Minibinder substitutions against 2-phospho-L-lactate guanylyltransferase

The starting design was a 93-residue minibinder that laid its first strand alongside a strand of the target, 2-phospho-L-lactate guanylyltransferase from a Paracoccaceae bacterium. All structures and binding effects described here were computed, and none was measured in a laboratory.

Target sequence: MSKKYNSLIVVPMKNPNNSKSRLSDTLTREARRRLAILLFRNTIDVLINSLKLSEKNFDIAVITNSDQISEIAKKKDILVIKDDTDPVLSRSITIASNWAKFNSYESMCVIPADLADPKIKDIISFISYPLPERGLVITPSIDLGTNALHVSPVNLIKFQYGKKSSLKHINSAKNVGVTPIMLPFDSLRFDVDTSSDLKELLAINPDLAERVKI

Starting design: MIEYIEIFKDEKTNEVKVVFHGEDGKKIEVTADISDPQKLIEKLAKAAKELSSKGASKEQLQGVVAMMNALKAGKIELAVQPKNSFADYAKKN

This is the structural model for those sequences.
Amino acid sequence: MSKKYNSLIVVPMKNPNNSKSRLSDTLTREARRRLAILLFRNTIDVLINSLKLSEKNFDIAVITNSDQISEIAKKKDILVIKDDTDPVLSRSITIASNWAKFNSYESMCVIPADLADPKIKDIISFISYPLPERGLVITPSIDLGTNALHVSPVNLIKFQYGKKSSLKHINSAKNVGVTPIMLPFDSLRFDVDTSSDLKELLAINPDLAERVKI
Amino acid sequence: MIEYIEIFKDEKTNEVKVVFHGEDGKKIEVTADISDPQKLIEKLAKAAKELSSKGASKEQLQGVVAMMNALKAGKIELAVQPKNSFADYAKKN
Repeated sequence: MSKKYNSLIVVPMKNPNNSKSRLSDTLTREARRRLAILLFRNTIDVLINSLKLSEKNFDIAVITNSDQISEIAKKKDILVIKDDTDPVLSRSITIASNWAKFNSYESMCVIPADLADPKIKDIISFISYPLPERGLVITPSIDLGTNALHVSPVNLIKFQYGKKSSLKHINSAKNVGVTPIMLPFDSLRFDVDTSSDLKELLAINPDLAERVKI
Repeated sequence: MIEYIEIFKDEKTNEVKVVFHGEDGKKIEVTADISDPQKLIEKLAKAAKELSSKGASKEQLQGVVAMMNALKAGKIELAVQPKNSFADYAKKN
């Protein structure tokens, strides 16, 4: 797979066997693995369909340390960026940003793999928002983390994912003279991390319980 | 000055709201019907001029200019207003 466009969507996805650790008291390792893969597959399918429908010119890459996730991405003609053996999200996005810069991408859009129910209309609206040469567009998670993030240039800010990281990213934009644009799309704010998030996801999509074998 | 700009569509009225959030917690709100993009552009231009007179740089306002240009081109889709305001949640936490 080779670069086609000047903008890149990056989906970070670490090894599913090591994913969703905050659910270890609620789900078995196999159920957590199945959940992580299901959310990832859905996110990728929504992204692909959103690009087809909007005709927006983005390449999609997955940054991962998993051969399984790499194979899923390759079967869908999605670029693969190799992550560290023991990934940390901020470092993973920095690696992806450096890779994007090396490959002459002008902007990078980060979409998490664990959104509960991302809607095509919200993805299209987010990626379609005009981004100036130096700009930042963000959808924070419900608990003030960072979910969707689109930056130009690809290294506009230092990536500081984690607790309440949207506040850090907003402040980083200010420090480089850029005013962030916040697009609070509901379907992009809900990621699945805790037992409470899982309960809400299952209320929205009851069929998921059978597919994850909860 | 301006910390961030929030943009959404009101679910009930189908109006676009653009909220300029200041570092001091004060905000400037611009609203217009999405079906009248020229009126929204005029209001955004007025808000941008006011912020510029208060010291906002052209770079700090680039996102607003980009939005105005996209509205002139006839293509922009906006989110429905969220149930939980980012600003209200950030103040509590």

Binder residues I5 and I7 paired with the target through backbone hydrogen bonds to P180 and M182. The binder's second helix rested against the target loop around P130 and P132, while its third helix brought F86 to a largely nonpolar patch around L144 and L167. Each variant carried one substitution and was compared with the parent, the best design up to that point.

The first variant changed A to P at position 79, in a binder loop where alanine touched target F185. Predicted affinity was higher, and this variant became the parent. Proline met L183 and P184 as well as F185, and binder I7 reached L183, although binder F8 lost touch with P184. The ring probably covered this nonpolar stretch better than a methyl group and may also have stiffened the loop.

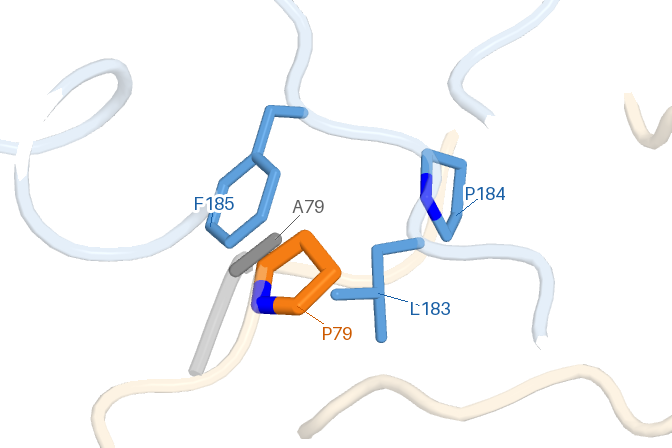
A to P at position 79 beside target L183, P184 and F185, with the old side chain in gray, the new one in orange and target residues in blue. Only one of the repeated predictions is pictured each time, with dashes for its possible hydrogen bonds; the text counts only contacts that most of the models share.

Next came F to Y at position 86, where the third helix's phenylalanine sat among target P140, L144, L167, I170 and M182. Computed binding went up, and the substitution was carried forward alongside P79. Tyrosine kept those contacts and added a hydrogen bond to target S166. Elsewhere, binder A90 reached L144, and binder N84 lost a backbone hydrogen bond to R189. The hydroxyl likely helped by finding a polar partner while the ring stayed in its nonpolar surroundings.

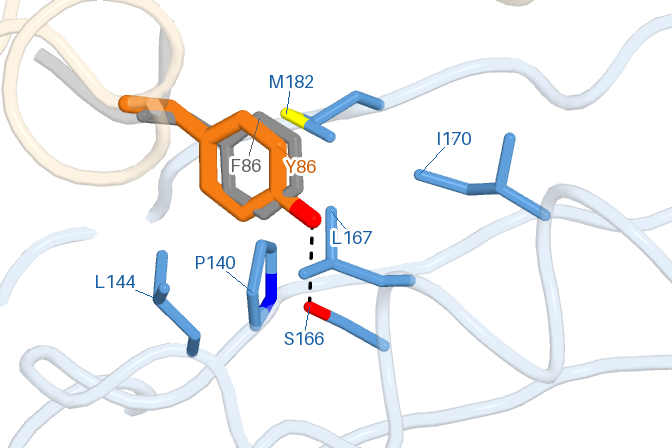
F to Y at position 86, with target P140, L144, S166, L167, I170 and M182.

In the same helix, Y to Q at position 89 replaced a ring lying against target D143 and L144. Predicted binding was about the same, so the parent stayed. Glutamine still touched L144 and hydrogen-bonded to the backbone of I142, but binder A90 left L144 and binder N93 lost its backbone hydrogen bond to K164. These gains and losses may have canceled.

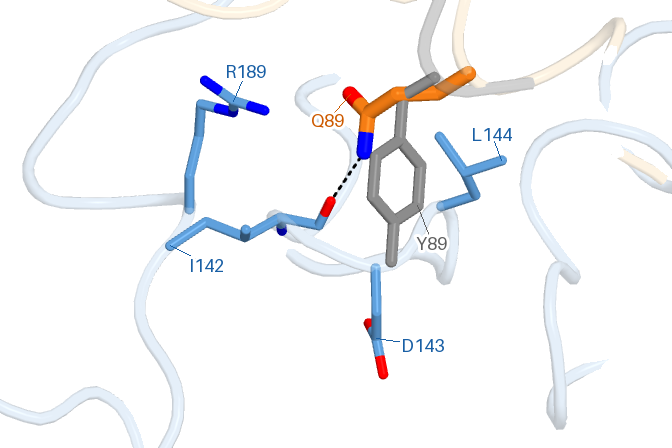
Y to Q at position 89, with target I142, D143, L144 and R189.

On the first strand, E to D at position 3 shortened a side chain that contacted target I170. Predicted affinity hardly moved, and the parent was kept. Aspartate formed a salt bridge with target K174 in place of the I170 contact. Surface charge pairs compete with water, which may explain why this one brought no benefit.

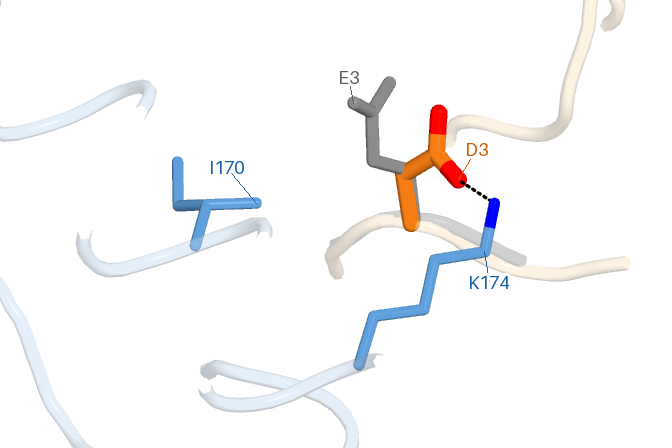
E to D at position 3, with target I170 and K174.

E to V at position 3 put a branched, nonpolar residue in place of the glutamate beside I170. By the model, this variant was about as likely to bind as the parent, and it was set aside. Valine only grazed target I170, T179 and P180, while binder M1 gained contact with K174. It seemed to sit too far off to bury much surface.

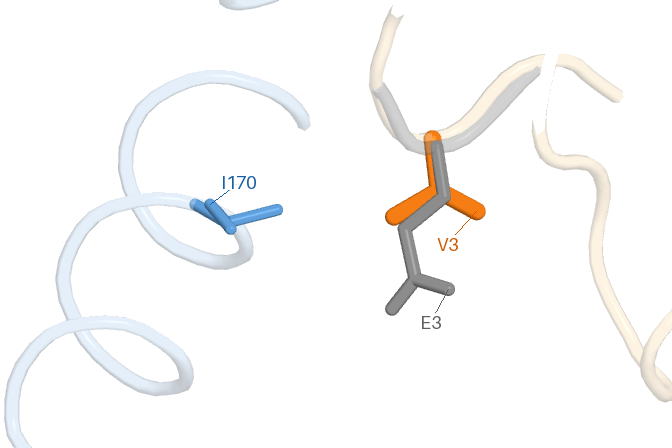
E to V at position 3, with target I170.

In a binder loop, E to Q at position 23 neutralized a glutamate that formed a salt bridge with target K174. Computed binding held level, leaving the parent in place. Glutamine made only glancing contact with the lysine, suggesting that the bridge had contributed little.

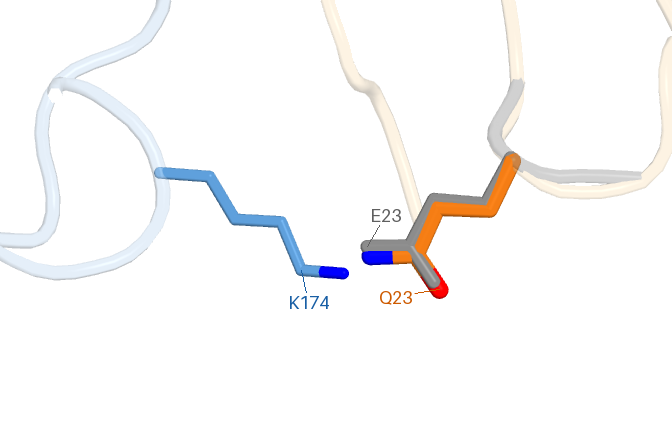
E to Q at position 23, with target K174.

F to L at position 8 altered the first strand, where phenylalanine was again touching target P184 in the current parent. Predicted binding was much weaker, and F8 was retained. Leucine also touched P184, so the contacts did not explain the drop. The aromatic ring may have fitted proline better or supported the binder's own fold.

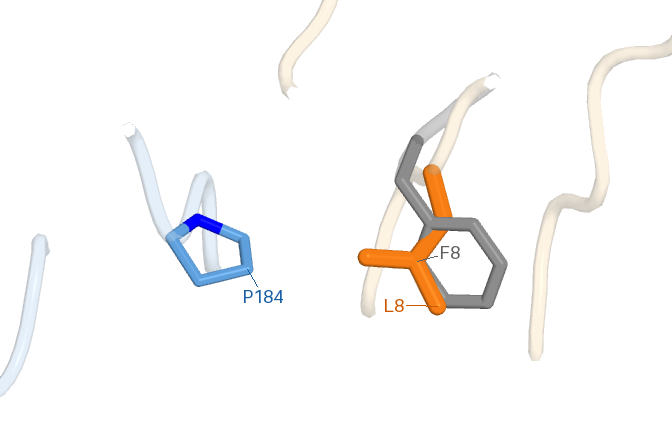
F to L at position 8, with target P184.

E to Q at position 3 removed the charge from the side chain next to target I170. Predicted affinity was essentially unchanged, and the parent stood. Glutamine preserved the I170 contact, as might be expected of a residue so close to glutamate in shape.

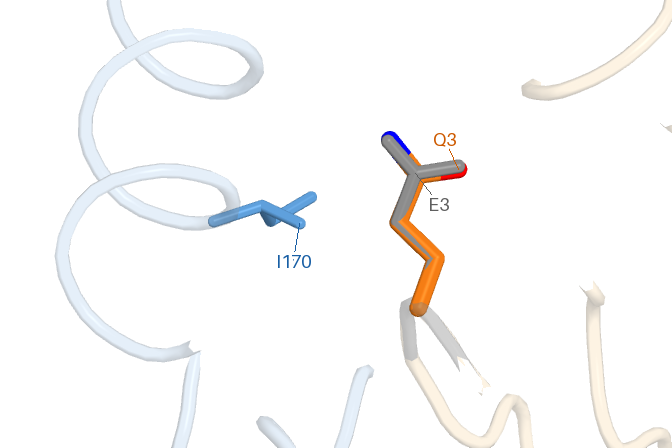
E to Q at position 3, with target I170.

E to K at position 23 reversed the charge of the residue paired with target K174. The variant was neither more nor less likely to bind, by the model, and was not adopted. The new lysine had no lasting contact with the target, and binder E3 took up a salt bridge with K174. That could have compensated, though glutamine had already suggested that the original bridge was dispensable.

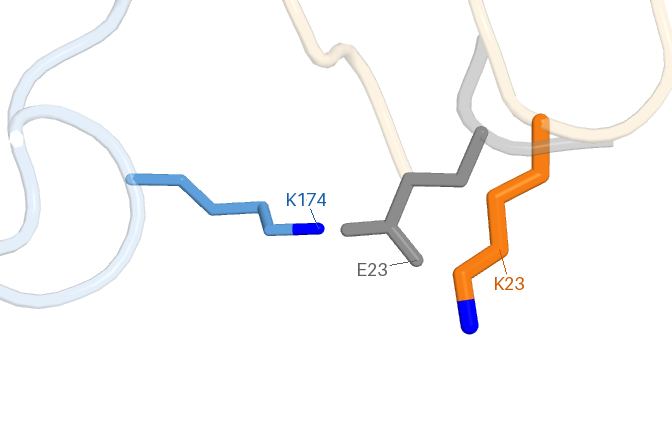
E to K at position 23, with target K174.

E to A at position 3 cut the side chain that touched target I170 down to a methyl group. Computed binding stayed about where it was, as did the parent. Alanine merely brushed target I170, T179 and P180. With aspartate, valine and glutamine also tolerated, this side chain appeared to carry little of the interface.

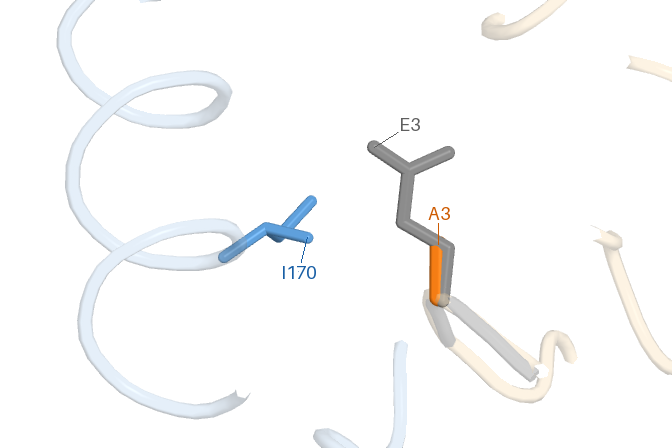
E to A at position 3, with target I170.

In the second helix, Q to D at position 62 replaced a glutamine resting on target P132. Predicted binding was comparable to that of the parent, which was kept. Aspartate still met P132, so this contact apparently needed neither the longer side chain nor a neutral one.

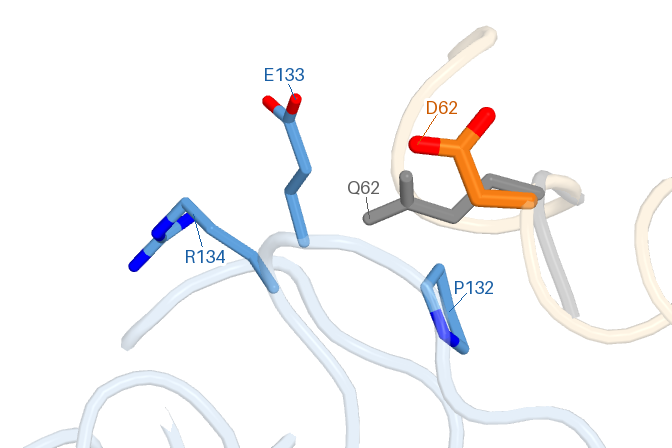
Q to D at position 62, with target P132, E133 and R134.

Y to R at position 4 exchanged a first-strand tyrosine that lay across target I170, P180 and M182. Predicted affinity was far lower, and tyrosine stayed. Arginine reached I170 and M182 but not P180, and binder A90 lost contact with L144. A flexible, charged side chain was probably a poor cover for this nonpolar surface beside the paired strands.

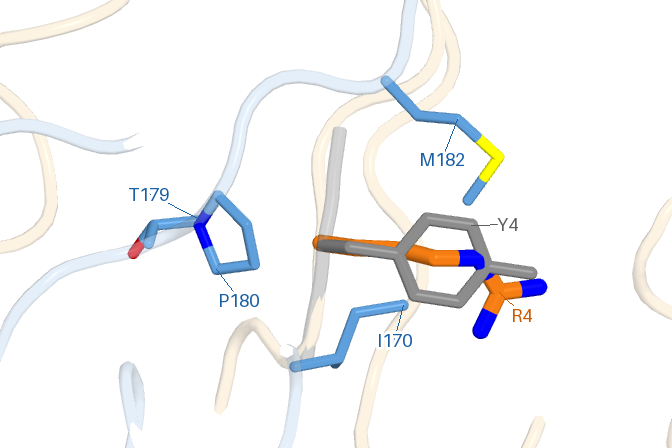
Y to R at position 4, with target I170, T179, P180 and M182.

E to P at position 23 placed a rigid residue where glutamate had paired with target K174. Computed binding showed no clear change, and the parent remained. Proline made no persistent contact with the target. As with glutamine and lysine, losing this salt bridge seemed to cost little.

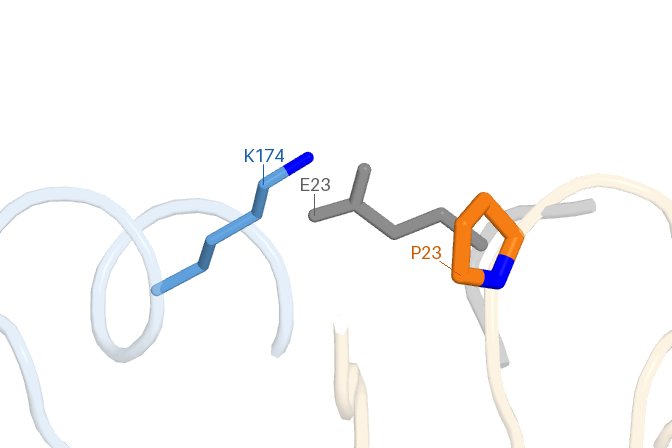
E to P at position 23, with target K174.

P to T at position 82 replaced a loop proline that sat against target P184. This variant was less likely to bind, by the model, and was dropped. Threonine touched target D186 instead, and binder A90 came away from L144. Proline may have supplied both a nonpolar contact and a loop shape that positioned the third helix.

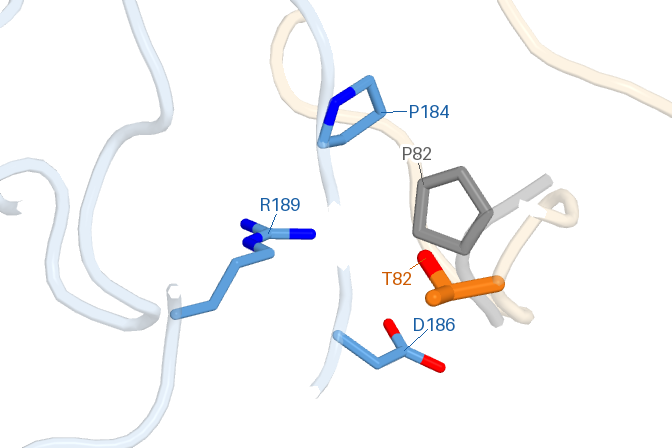
P to T at position 82, with target P184, D186 and R189.

Nearby, N to Q at position 84 lengthened a loop residue that only skimmed target R189. Predicted affinity was similar, so the parent was unchanged. Glutamine held no consistent contact with the target, and there had probably been little to lose.

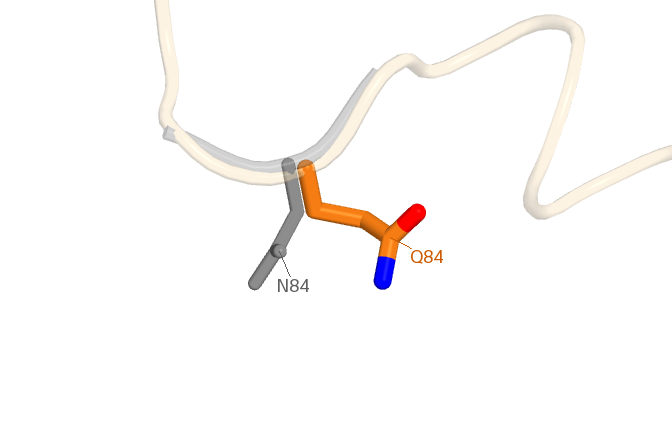
N to Q at position 84, with no target residue close enough to be drawn.

Y to L at position 86 replaced the tyrosine that contacted target P140, L144, L167, I170 and M182 and hydrogen-bonded to S166. Computed binding went down sharply, and Y86 was kept. Leucine retained only L144, and although binder Y89 gained contact with I142, A90 lost L144. Since phenylalanine had also spanned the patch, the missing ring likely mattered in addition to the missing hydroxyl.

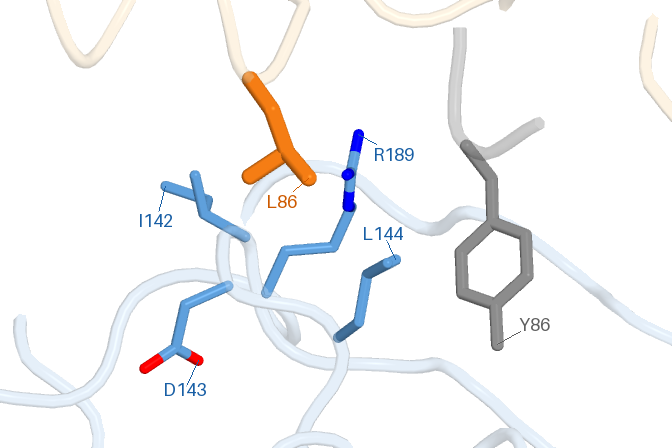
Y to L at position 86, with the old binder laid onto the new pose and target I142, D143, L144 and R189 drawn.

The best design overall combined A to P at position 79 with F to Y at position 86. Its predicted binding was much stronger than that of the starting design, and its interface was modelled with confidence.

Final design: MIEYIEIFKDEKTNEVKVVFHGEDGKKIEVTADISDPQKLIEKLAKAAKELSSKGASKEQLQGVVAMMNALKAGKIELPVQPKNSYADYAKKN

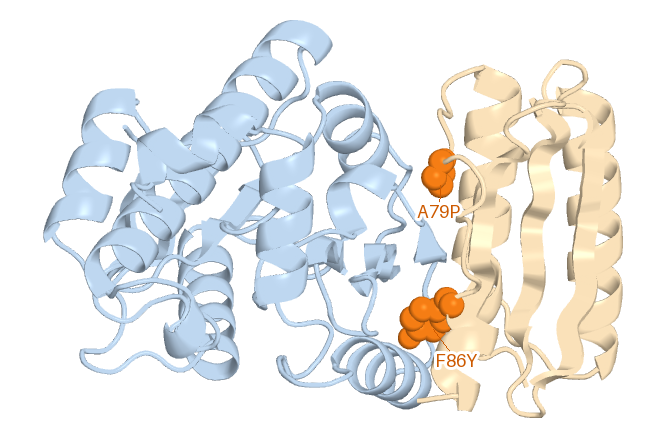
The whole final complex, with the target in pale blue, the binder in pale orange and the side chains that differ from the start as orange spheres.

The predictions favored rings against this target's nonpolar surfaces. Binder position 86 did best with tyrosine, which spanned the patch around target L167 and I170 and hydrogen-bonded to S166. Tyrosine was preferred at position 4, over target P180 and M182, and phenylalanine at position 8, beside P184. Prolines at positions 79 and 82 suited the target stretch from L183 to F185. The strand pairing through binder I5 and I7 persisted in the final design, though neither residue was varied.

Binder positions 3, 23, 62, 84 and 89 tolerated the substitutions tried, and salt bridges to target K174 offered no evident advantage. The changes to avoid, by the model, were leucine in place of the aromatic at 8 or 86, arginine at 4 and, less severely, threonine at 82.